# Antibody Fv design on the helical face of a bAvd-like protein

The target is a bAvd-like domain-containing protein from Pseudomonadota. The Fv covers a short loop and the helix that follows it, along with the edges of neighbouring helices. This surface mixes small and hydrophobic side chains with polar and charged ones.

Target sequence: MAITSELPIYKVAYDLLDAITDLARNMPRDFKQSIGGKLRDECVEIVTLIFRANCAREKTPHLDALIERLQVAELLLRLSRDKVLISTGQYAKAIALTDKVGKQAGGWRKYAMSPASSGSRP

Starting design: VH: EVQLVESGGGLVQPGGSLRLSCAASGFTISSSWMHWVRQAPGKGLEWVASIILSVDYLSYADSVKGRFTISADTSKNTAYLQMNSLRAEDTAVYYCARVFQSDDISDDREAFDYWGQGTLVTVSS VL: DIQMTQSPSSLSASVGDRVTITCRASQSISSYLAWYQQKPGKAPKLLIYSASSLQSGVPSRFSGSRSGTDFTLTISSLQPEDFATYYCQQSFAVPFTFGQGTKVEIK

Predicted complex (target, then binder):
């Protein structure tokens, strides 16, 4: 079992959380606590689910939950762009990070479901 | 050296179609933001369309929505603008441009740092 | 849409003069503003990005500043090669709108 903080998916998810924190801090005051706060909470949950998946024998439930939280984060990012709360460039950079986490989570989920899997993949 | 070379402009009748190409060298468009900007004769600059390949994001100016399609072919490192149902007001020099790109979310250098020399599109009967 | 109001539309100045061009955004764009120079028959050239940062290779006589939604391009000592049209452009949100331009003519 690998240390969670050394997993590639953890590093990207941490970068996502860091980026979201910067985005939320710069949102207009009325949206920092609402959309900004929700975005941050979703990204903290994503990091938490990576840790749970790394420690669990049955990884698939945590990876499925992680993928769902990513979809919620992406929705909130699109909403933030549409309401002009963040720049188009900030949106594109954050979505690229969610895509990287998603691809690694999907690959990990596929590996964890294979007959030959023996533990943490990333 | 970063270079952008547009091609495909020319004279076309109203209602016609053209496809513009923007061949890129010195960087990879697959991880880049590519834009089309046009300038009617004697007029200012007007943003037309953008493609951000890394996230499959496309956007268009209202004046061209439904008529123009931006796309890219990463194997040729080339962006395209398909222009259909052309109108006289589409007459312009069409530039392709690149946005400066950084991995840093806090980097706000989102400016068109390289431009092609442009290709003229003339729509007249 | 975010509108960019640029002024003046044209000006005449002598070599050595200090020239100031202004641009106002219709809403907050943070520092997501660029300035371009365009000479006749040529593509635009980036001068200033992020409101105040000088692009590599651009002479230090060019500078940019921001006060809220008001942005300024300054040429501290106008040179003969600075005869051109200047555009501001917001890069915060699509559509990425440009100001209408300022033509700088040398007396």
């Amino acid at each position: 079992m690998a240390i969670t903080s050394e997993l590639p998916i953890y590093k990207v998810a941490y970068d996502l959380l860091d980026a979201i924190t910067d985005l939320a801090r710069n949102m207009p005051r009325d949206f920092k606590q609402s959309i900004g706060g929700k975005l941050r909470d979703e990204c903290v949950e994503i990091v938490t689910l990576i840790f749970r998946a790394n420690c669990a024998r049955e990884k698939t439930p945590h990876l499925d939950a992680l993928i769902e939280r990513l979809q919620v984060a992406e929705l909130l990012l699109r909403l933030s762009r549409d309401k002009v709360l963040i720049s188009t460039g900030q949106y594109a950079k954050a979505i690229a990070l969610t895509d990287k986490v998603g691809k690694q989570a999907g690959g990990w989920r596929k590996y964890a479901m294979s007959p030959a899997s023996s533990g943490s993949r990333p | 050296e970063v270079q952008l070379v547009e091609s495909g402009g020319g004279l076309v009748q109203p209602g016609g179609s053209l496809r513009l190409s923007c061949a890129a060298s010195g960087f990879t468009i697959s991880s880049s933001w590519m834009h089309w900007v046009r300038q009617a004769p004697g007029k200012g600059l007007e943003w037309v369309a953008s493609i951000i390949l890394s996230v499959d994001y496309l956007s268009y100016a209202d004046s061209v929505k439904g008529r123009f399609t931006i796309s890219a072919d990463t194997s040729k490192n080339t962006a395209y603008l398909q222009m259909n149902s052309l109108r006289a007001e589409d007459t312009a020099v069409y530039y392709c441009a690149r946005v400066f790109q950084s991995d840093d979310i806090s980097d706000d250098r989102e400016a068109f740092d390289y431009w092609g020399q442009g290709t003229l599109v003339t729509v007249s009967s | 849409d975010i509108q960019m109001t640029q002024s003046p539309s044209s000006l005449s100045a002598s070599v050595g003069d200090r020239v100031t061009i202004t641009c106002r955004a219709s809403q907050s764009i943070s520092s997501y503003l660029a300035w371009y120079q365009q000479k006749p028959g040529k593509a635009p050239k980036l001068l200033i990005y992020s409101a105040s940062s000088l692009q590599s290779g651009v002479p230090s006589r060019f500078s940019g500043s921001r006060s809220g939604t008001d942005f300024t391009l300054t040429i501290s000592s106008l040179q003969p090669e600075d005869f051109a049209t200047y555009y501001c452009q917001q890069s915060f949100a699509v559509p990425f709108t440009f100001g209408q331009g300022t033509k700088v003519e040398i007396k």

All structures and outcomes here come from computation, and none has been measured in the laboratory. Residues are numbered sequentially along each chain, not by an antibody numbering scheme, and binder residues are labelled VH or VL. Each trial is compared with the baseline, the best design up to that point.

At the start, CDR-L1 and CDR-L3 meet the target loop around Ser87 and the first helical residue, Thr88. CDR-H1 and CDR-H2 lie over the helix near target Ala92. CDR-H3 runs past target Lys93, with VH Ile105 packed against target Ala19, Gln90, Lys93 and Ala94.

## The target loop and the start of the helix

Trial 1 makes VL p.Phe92Leu, and predicted affinity is essentially unchanged. In CDR-L3, the phenylalanine packs against target Val84, Ile86 and Ser87 while its main chain hydrogen-bonds to target Thr88. Leucine keeps Val84, Ser87 and the bond between the two main chains, but lets go of Ile86. Elsewhere, VL Tyr32 loses its hydrogen bond to target Ser87, and VH Val55 and VL Phe96 lose some packing. A smaller hydrophobic residue appears adequate here but offers no advantage, so the baseline stays.

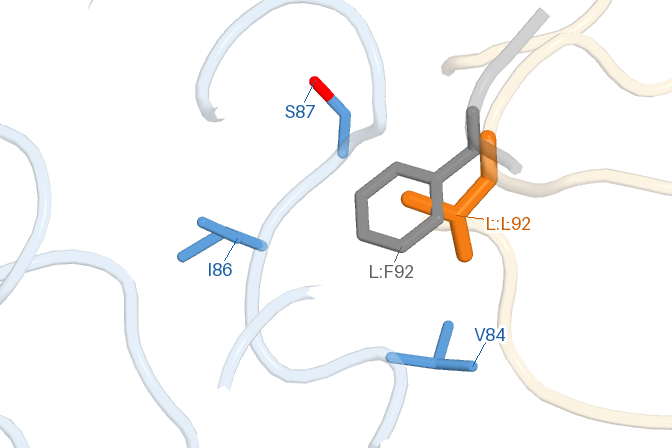
VL p.Phe92Leu beside target Val84, Ile86 and Ser87, with the old side chain in gray, the new one in orange and target residues in blue. These views use one predicted model apiece and draw its polar contacts as dashes; the text follows the consensus of the predictions, so the two can differ.

With VH p.Trp33Val + p.Tyr57His in trial 2, predicted affinity is far lower. In the baseline, VH Trp33 of CDR-H1 rests on target Gly89 and Ala92, and VH Tyr57 of CDR-H2 rests on target Arg81 and Thr88. The variant cannot be placed reliably on the target, so its contacts cannot be read. Glycine and alanine leave a helix surface open to a large ring, and shrinking both aromatics plausibly removes too much coverage. The share of each edit is unknown.

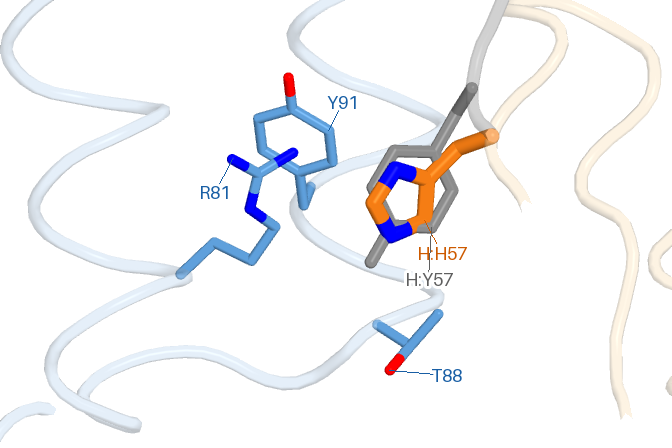
VH p.Tyr57His with target Arg81, Thr88 and Tyr91.

Trial 3 combines VL p.Val94Thr + p.Phe96His and gives lower predicted affinity. Both positions are in CDR-L3, facing target Thr88. Threonine at VL 94 only grazes it, as valine does. The phenyl ring at VL 96 packs against it, whereas the smaller, more polar histidine holds no lasting contact with the target. That lost packing is the likelier cause, although this pair alone cannot separate the edits.

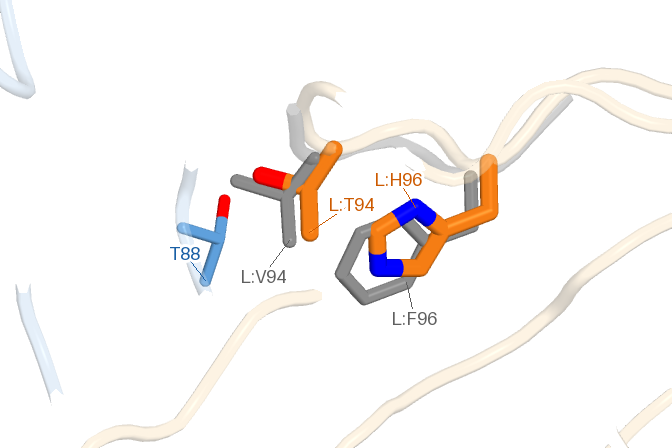
VL p.Val94Thr + p.Phe96His next to target Thr88.

Trial 4 pairs VH p.Ser102Asp + VL p.Phe92Ser, leaving predicted affinity about level. VH Ser102 in CDR-H3 brushes target Lys93, and aspartate makes no stable contact despite its complementary charge. Serine at VL 92 gives up the packing on the target loop but keeps a main-chain hydrogen bond to target Thr88.

The Fv also shifts. VH Trp33, Ile52 and Val55 come off target Ala92, VH Val55 gains target Lys93 and Leu97, and VH Asp56 forms a salt bridge with target Lys100. These gains may offset the losses, so the result is weak evidence that the ring at VL 92 is dispensable. Neither edit is kept.

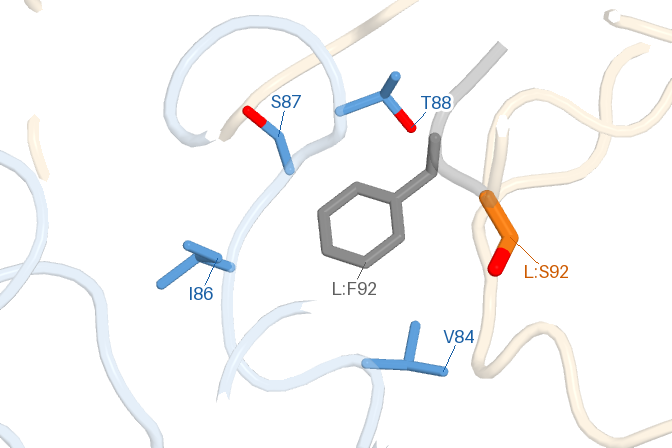
VL p.Phe92Ser with target Val84, Ile86, Ser87 and Thr88.

## The heavy-chain loops along the helices

Predicted affinity hardly moves in trial 5, VH p.Asp104Trp. This CDR-H3 position hydrogen-bonds to target Lys93 through its main chain, and tryptophan does the same without gaining any packing. Main-chain hydrogen bonds appear from VH Ser102 to target Lys93 and from VL Val94 to target Thr88, while VH Glu110 stops packing on target Gly89. Tolerance of such different side chains suggests that the main chain does the work at VH 104. Aspartate stays.

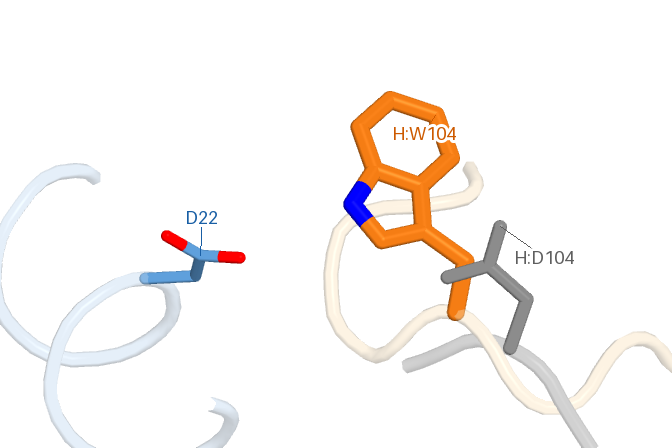
VH p.Asp104Trp, shown with target Asp22.

Trial 6, VH p.Val55Thr, yields much the same predicted affinity as the baseline. Valine in CDR-H2 sits on a hydrophobic patch formed by target Ala92, Ile95 and Ala96. Threonine has a similar branched shape, with a hydroxyl in place of one methyl, and it holds Ile95 and Ala96 while losing Ala92. The similar shape probably preserves enough of the fit, but the hydroxyl finds no partner on the target. The edit is not adopted.

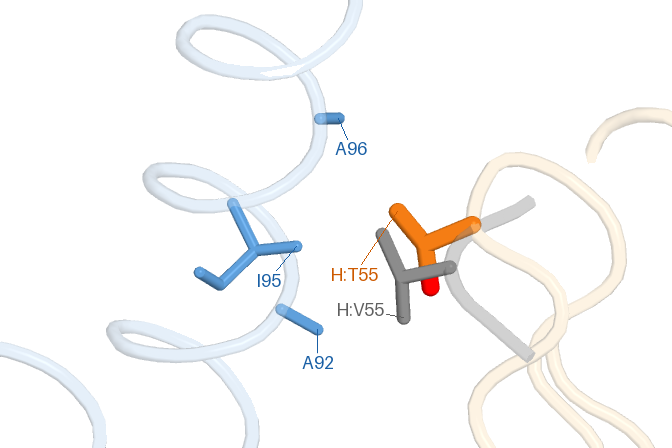
VH p.Val55Thr against target Ala92, Ile95 and Ala96.

In trial 7, VH p.Asp107Asn makes no appreciable difference to predicted affinity. The aspartate, in CDR-H3, uses its main chain to hydrogen-bond to target Lys93. The neutral asparagine has no persistent target contact, and VH Glu110 again loses its packing on target Gly89. Neither these contacts nor the negative charge at VH 107 seems decisive, and the baseline is unchanged.

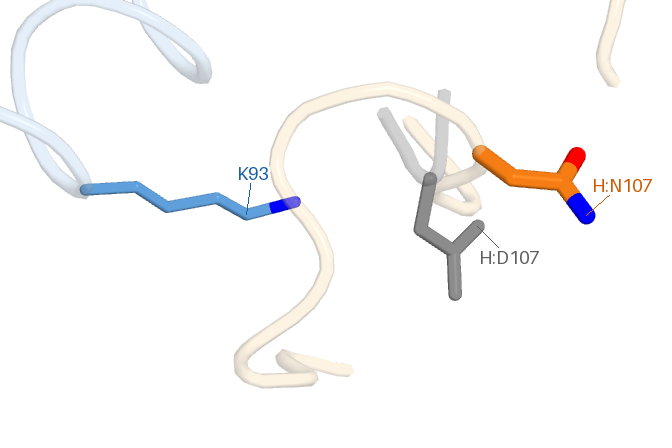
VH p.Asp107Asn near target Lys93.

Trial 8 introduces VH p.Tyr57Arg + p.Ser106Asp, and predicted affinity comes out lower. Arginine at VH 57 trades the tyrosine's packing on target Arg81 and Thr88 for packing on target Tyr91, and brings a positive charge close to Arg81. In CDR-H3, where VH Ser106 only skims target Asp22, the new aspartate presses against that acidic residue. VH Trp33 also loses target Ala92. Each edit puts like charges together, so repulsion is a reasonable explanation, though neither can be singled out.

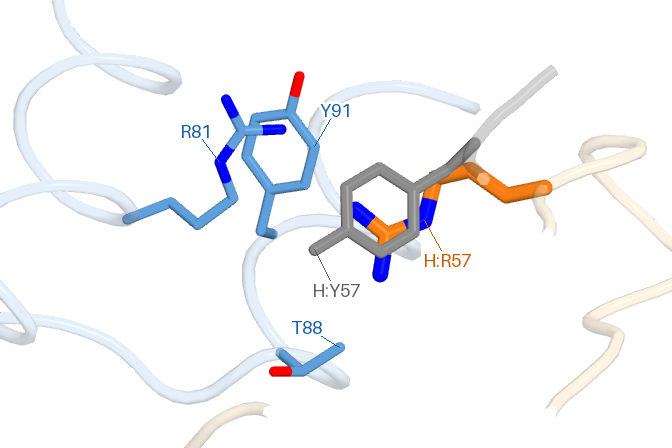
VH p.Tyr57Arg among target Arg81, Thr88 and Tyr91.

## Around target Thr88, Ala92 and Lys93

VL p.Phe96Ile, in trial 9, lowers predicted affinity. Isoleucine is hydrophobic, but it fails to maintain the contact that phenylalanine makes with target Thr88. With only this position changed, the result suggests that the reach and flat shape of the phenyl ring matter. It also supports histidine as the cause of the decline in trial 3.

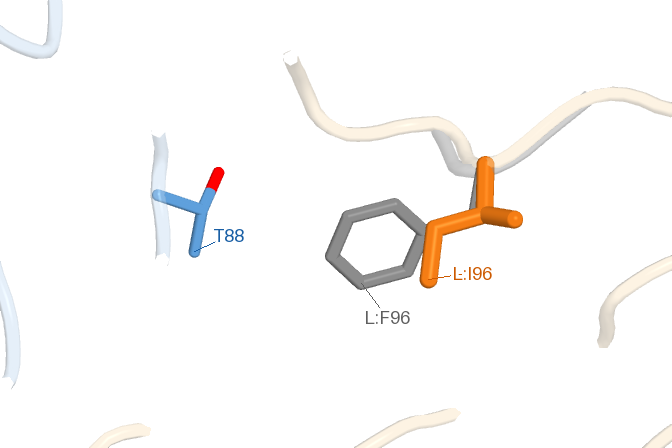
VL p.Phe96Ile beside target Thr88.

Trial 10 tests VH p.Val55Ile, and predicted affinity is higher. Isoleucine retains valine's packing on target Ala92, Ile95 and Ala96 and extends it to target Tyr91. The extra carbon probably fills space that valine and the similarly sized threonine leave open, burying more nonpolar surface. This design becomes the baseline.

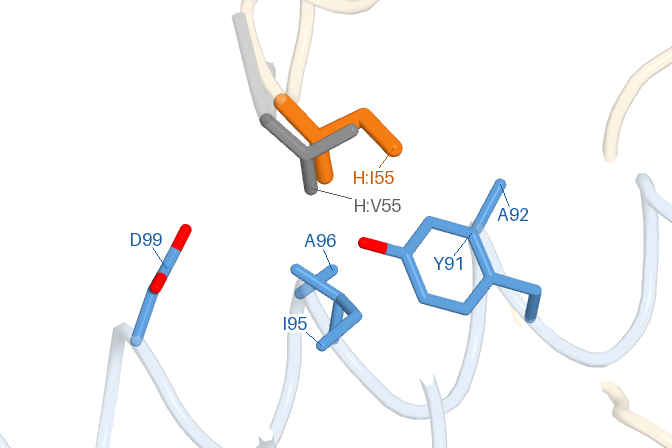
VH p.Val55Ile with target Tyr91, Ala92, Ile95, Ala96 and Asp99.

For trial 11, VH p.Ser102Glu + VL p.Phe96Pro, predicted affinity is much lower. The edits replace a serine at the fringe of target Lys93 and the ring on target Thr88, and no dependable model of the complex results. Proline both removes the ring and restricts the main chain of CDR-L3, which makes it the stronger suspect given the earlier changes at VL 96. A contribution from the glutamate cannot be excluded.

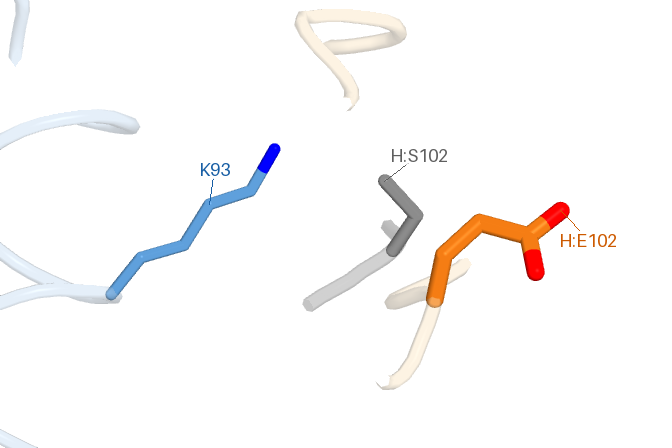
VH p.Ser102Glu near target Lys93.

Trial 12 brings in VL p.Val94Asp and results in higher predicted affinity. Valine makes only glancing contact with target Thr88, while aspartate forms a hydrogen bond to it. A carboxylate is a good acceptor, and it probably gives this nearly idle position a specific polar partner. Threonine makes no such bond in trial 3, albeit alongside another edit, so polarity alone may not suffice. VL Asp94 joins VH Ile55 in the baseline.

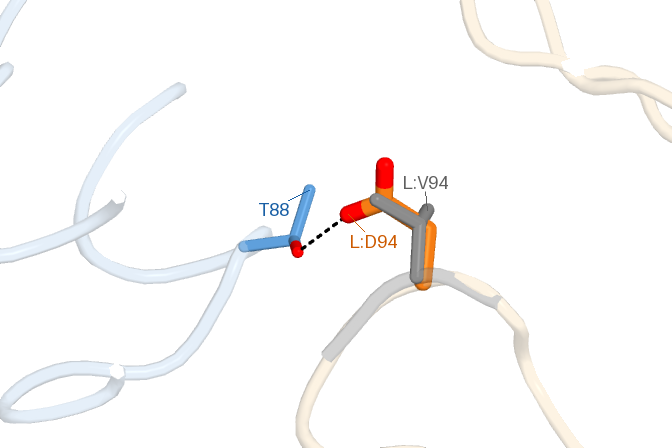
VL p.Val94Asp next to target Thr88.

## CDR-H3 and CDR-L3 across the site

Trial 13 is VH p.Ser106Arg, with predicted affinity roughly equal to the baseline's. Where serine scarcely reaches target Asp22, arginine forms salt bridges with both Asp18 and Asp22. The charges are well matched, yet the new contacts bring no net gain. Exposed salt bridges may repay little more than the cost of shedding water and immobilising a long side chain. The baseline keeps serine.

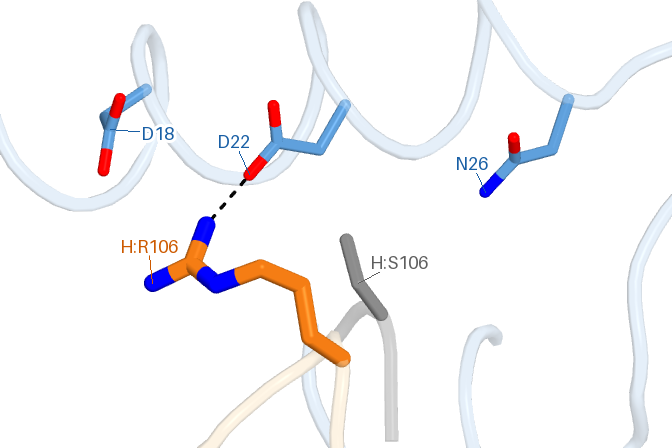
VH p.Ser106Arg with target Asp18, Asp22 and Asn26.

Predicted affinity is lower with VL p.Phe96Leu in trial 14. Like histidine and isoleucine, leucine does not stay in contact with target Thr88. The hydrogen bond from VL Asp94 to Thr88 also disappears, as does a salt bridge that VH Glu110 makes with target Lys93 in the current baseline. The phenyl ring may therefore help seat the neighbouring loops as well as supplying its own contact.

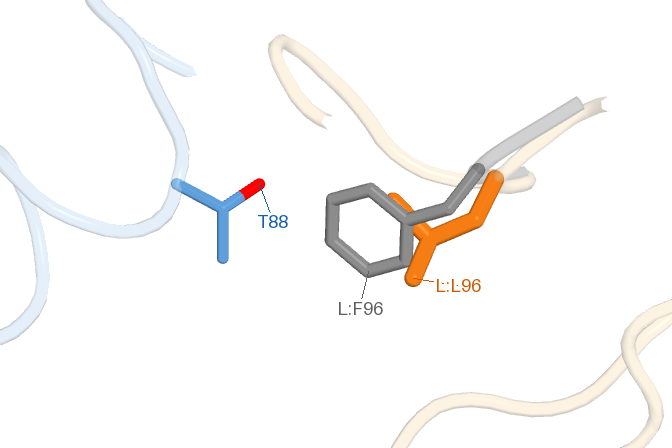
VL p.Phe96Leu facing target Thr88.

Trial 15 joins VH p.Ser106Arg + p.Glu110Asp, and predicted affinity is higher. VH Arg106 again pairs with target Asp18 and Asp22. At VH 110, also in CDR-H3, the shorter aspartate gives up the salt bridge to target Lys93 and lies only lightly against target Ser87, Gly89 and Lys93.

Since arginine alone changes little, aspartate makes the difference in this setting. It is untested without the arginine, so the benefit may need both. The contacts do not explain the gain, though a shorter side chain might let the loop settle more easily. Both edits are carried forward.

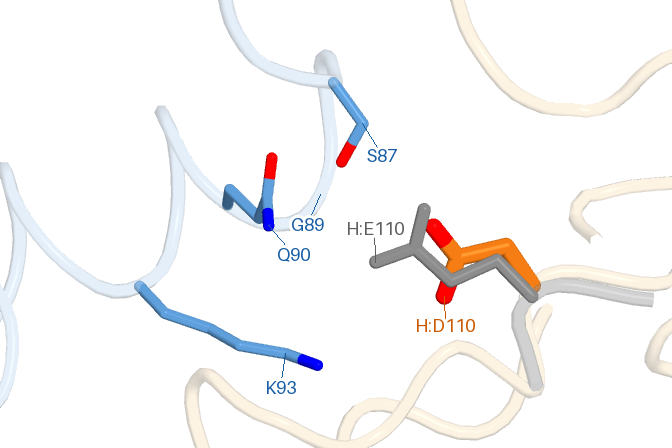
VH p.Glu110Asp with target Ser87, Gly89, Gln90 and Lys93.

## The assembled interface

The best design overall comes from trial 15 and carries VH p.Val55Ile + p.Ser106Arg + p.Glu110Asp + VL p.Val94Asp. Its predicted affinity is far higher than that of the starting design, and its interface is modelled with confidence.

Final design: VH: EVQLVESGGGLVQPGGSLRLSCAASGFTISSSWMHWVRQAPGKGLEWVASIILSIDYLSYADSVKGRFTISADTSKNTAYLQMNSLRAEDTAVYYCARVFQSDDIRDDRDAFDYWGQGTLVTVSS VL: DIQMTQSPSSLSASVGDRVTITCRASQSISSYLAWYQQKPGKAPKLLIYSASSLQSGVPSRFSGSRSGTDFTLTISSLQPEDFATYYCQQSFADPFTFGQGTKVEIK

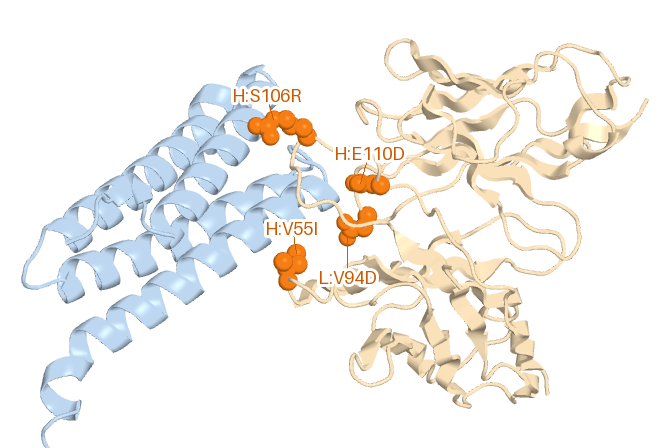
The whole final complex, with the target in pale blue, the binder in pale orange and the side chains that differ from the start as orange spheres.

## What this target wants from a binder

The predictions favor close packing along the target helix from Thr88 to Ala96. Target Thr88 is best served by phenylalanine at VL 96 and a hydrogen-bonding aspartate at VL 94. The patch from target Tyr91 to Ala96 favors isoleucine at VH 55 over valine or threonine. The large aromatics VH Trp33 and Tyr57 are worth retaining, though they are only changed in paired edits. VH Ile52, VH Ile105 and VL Tyr32 contribute contacts at both start and finish, but are untested.

At the acidic edge formed by target Asp18 and Asp22, the predictions favor arginine at VH 106 when accompanied by aspartate at VH 110. There is more freedom at VH 104, VH 107 and VL 92, where the substitutions tried leave predicted affinity about level.

The predictions argue against replacing VL Phe96, even with another hydrophobic residue, and against shrinking VH Trp33 and Tyr57 together. They also caution against positive charge beside target Arg81 and negative charge beside target Asp22. A new salt bridge alone is no assurance of higher predicted affinity on this surface.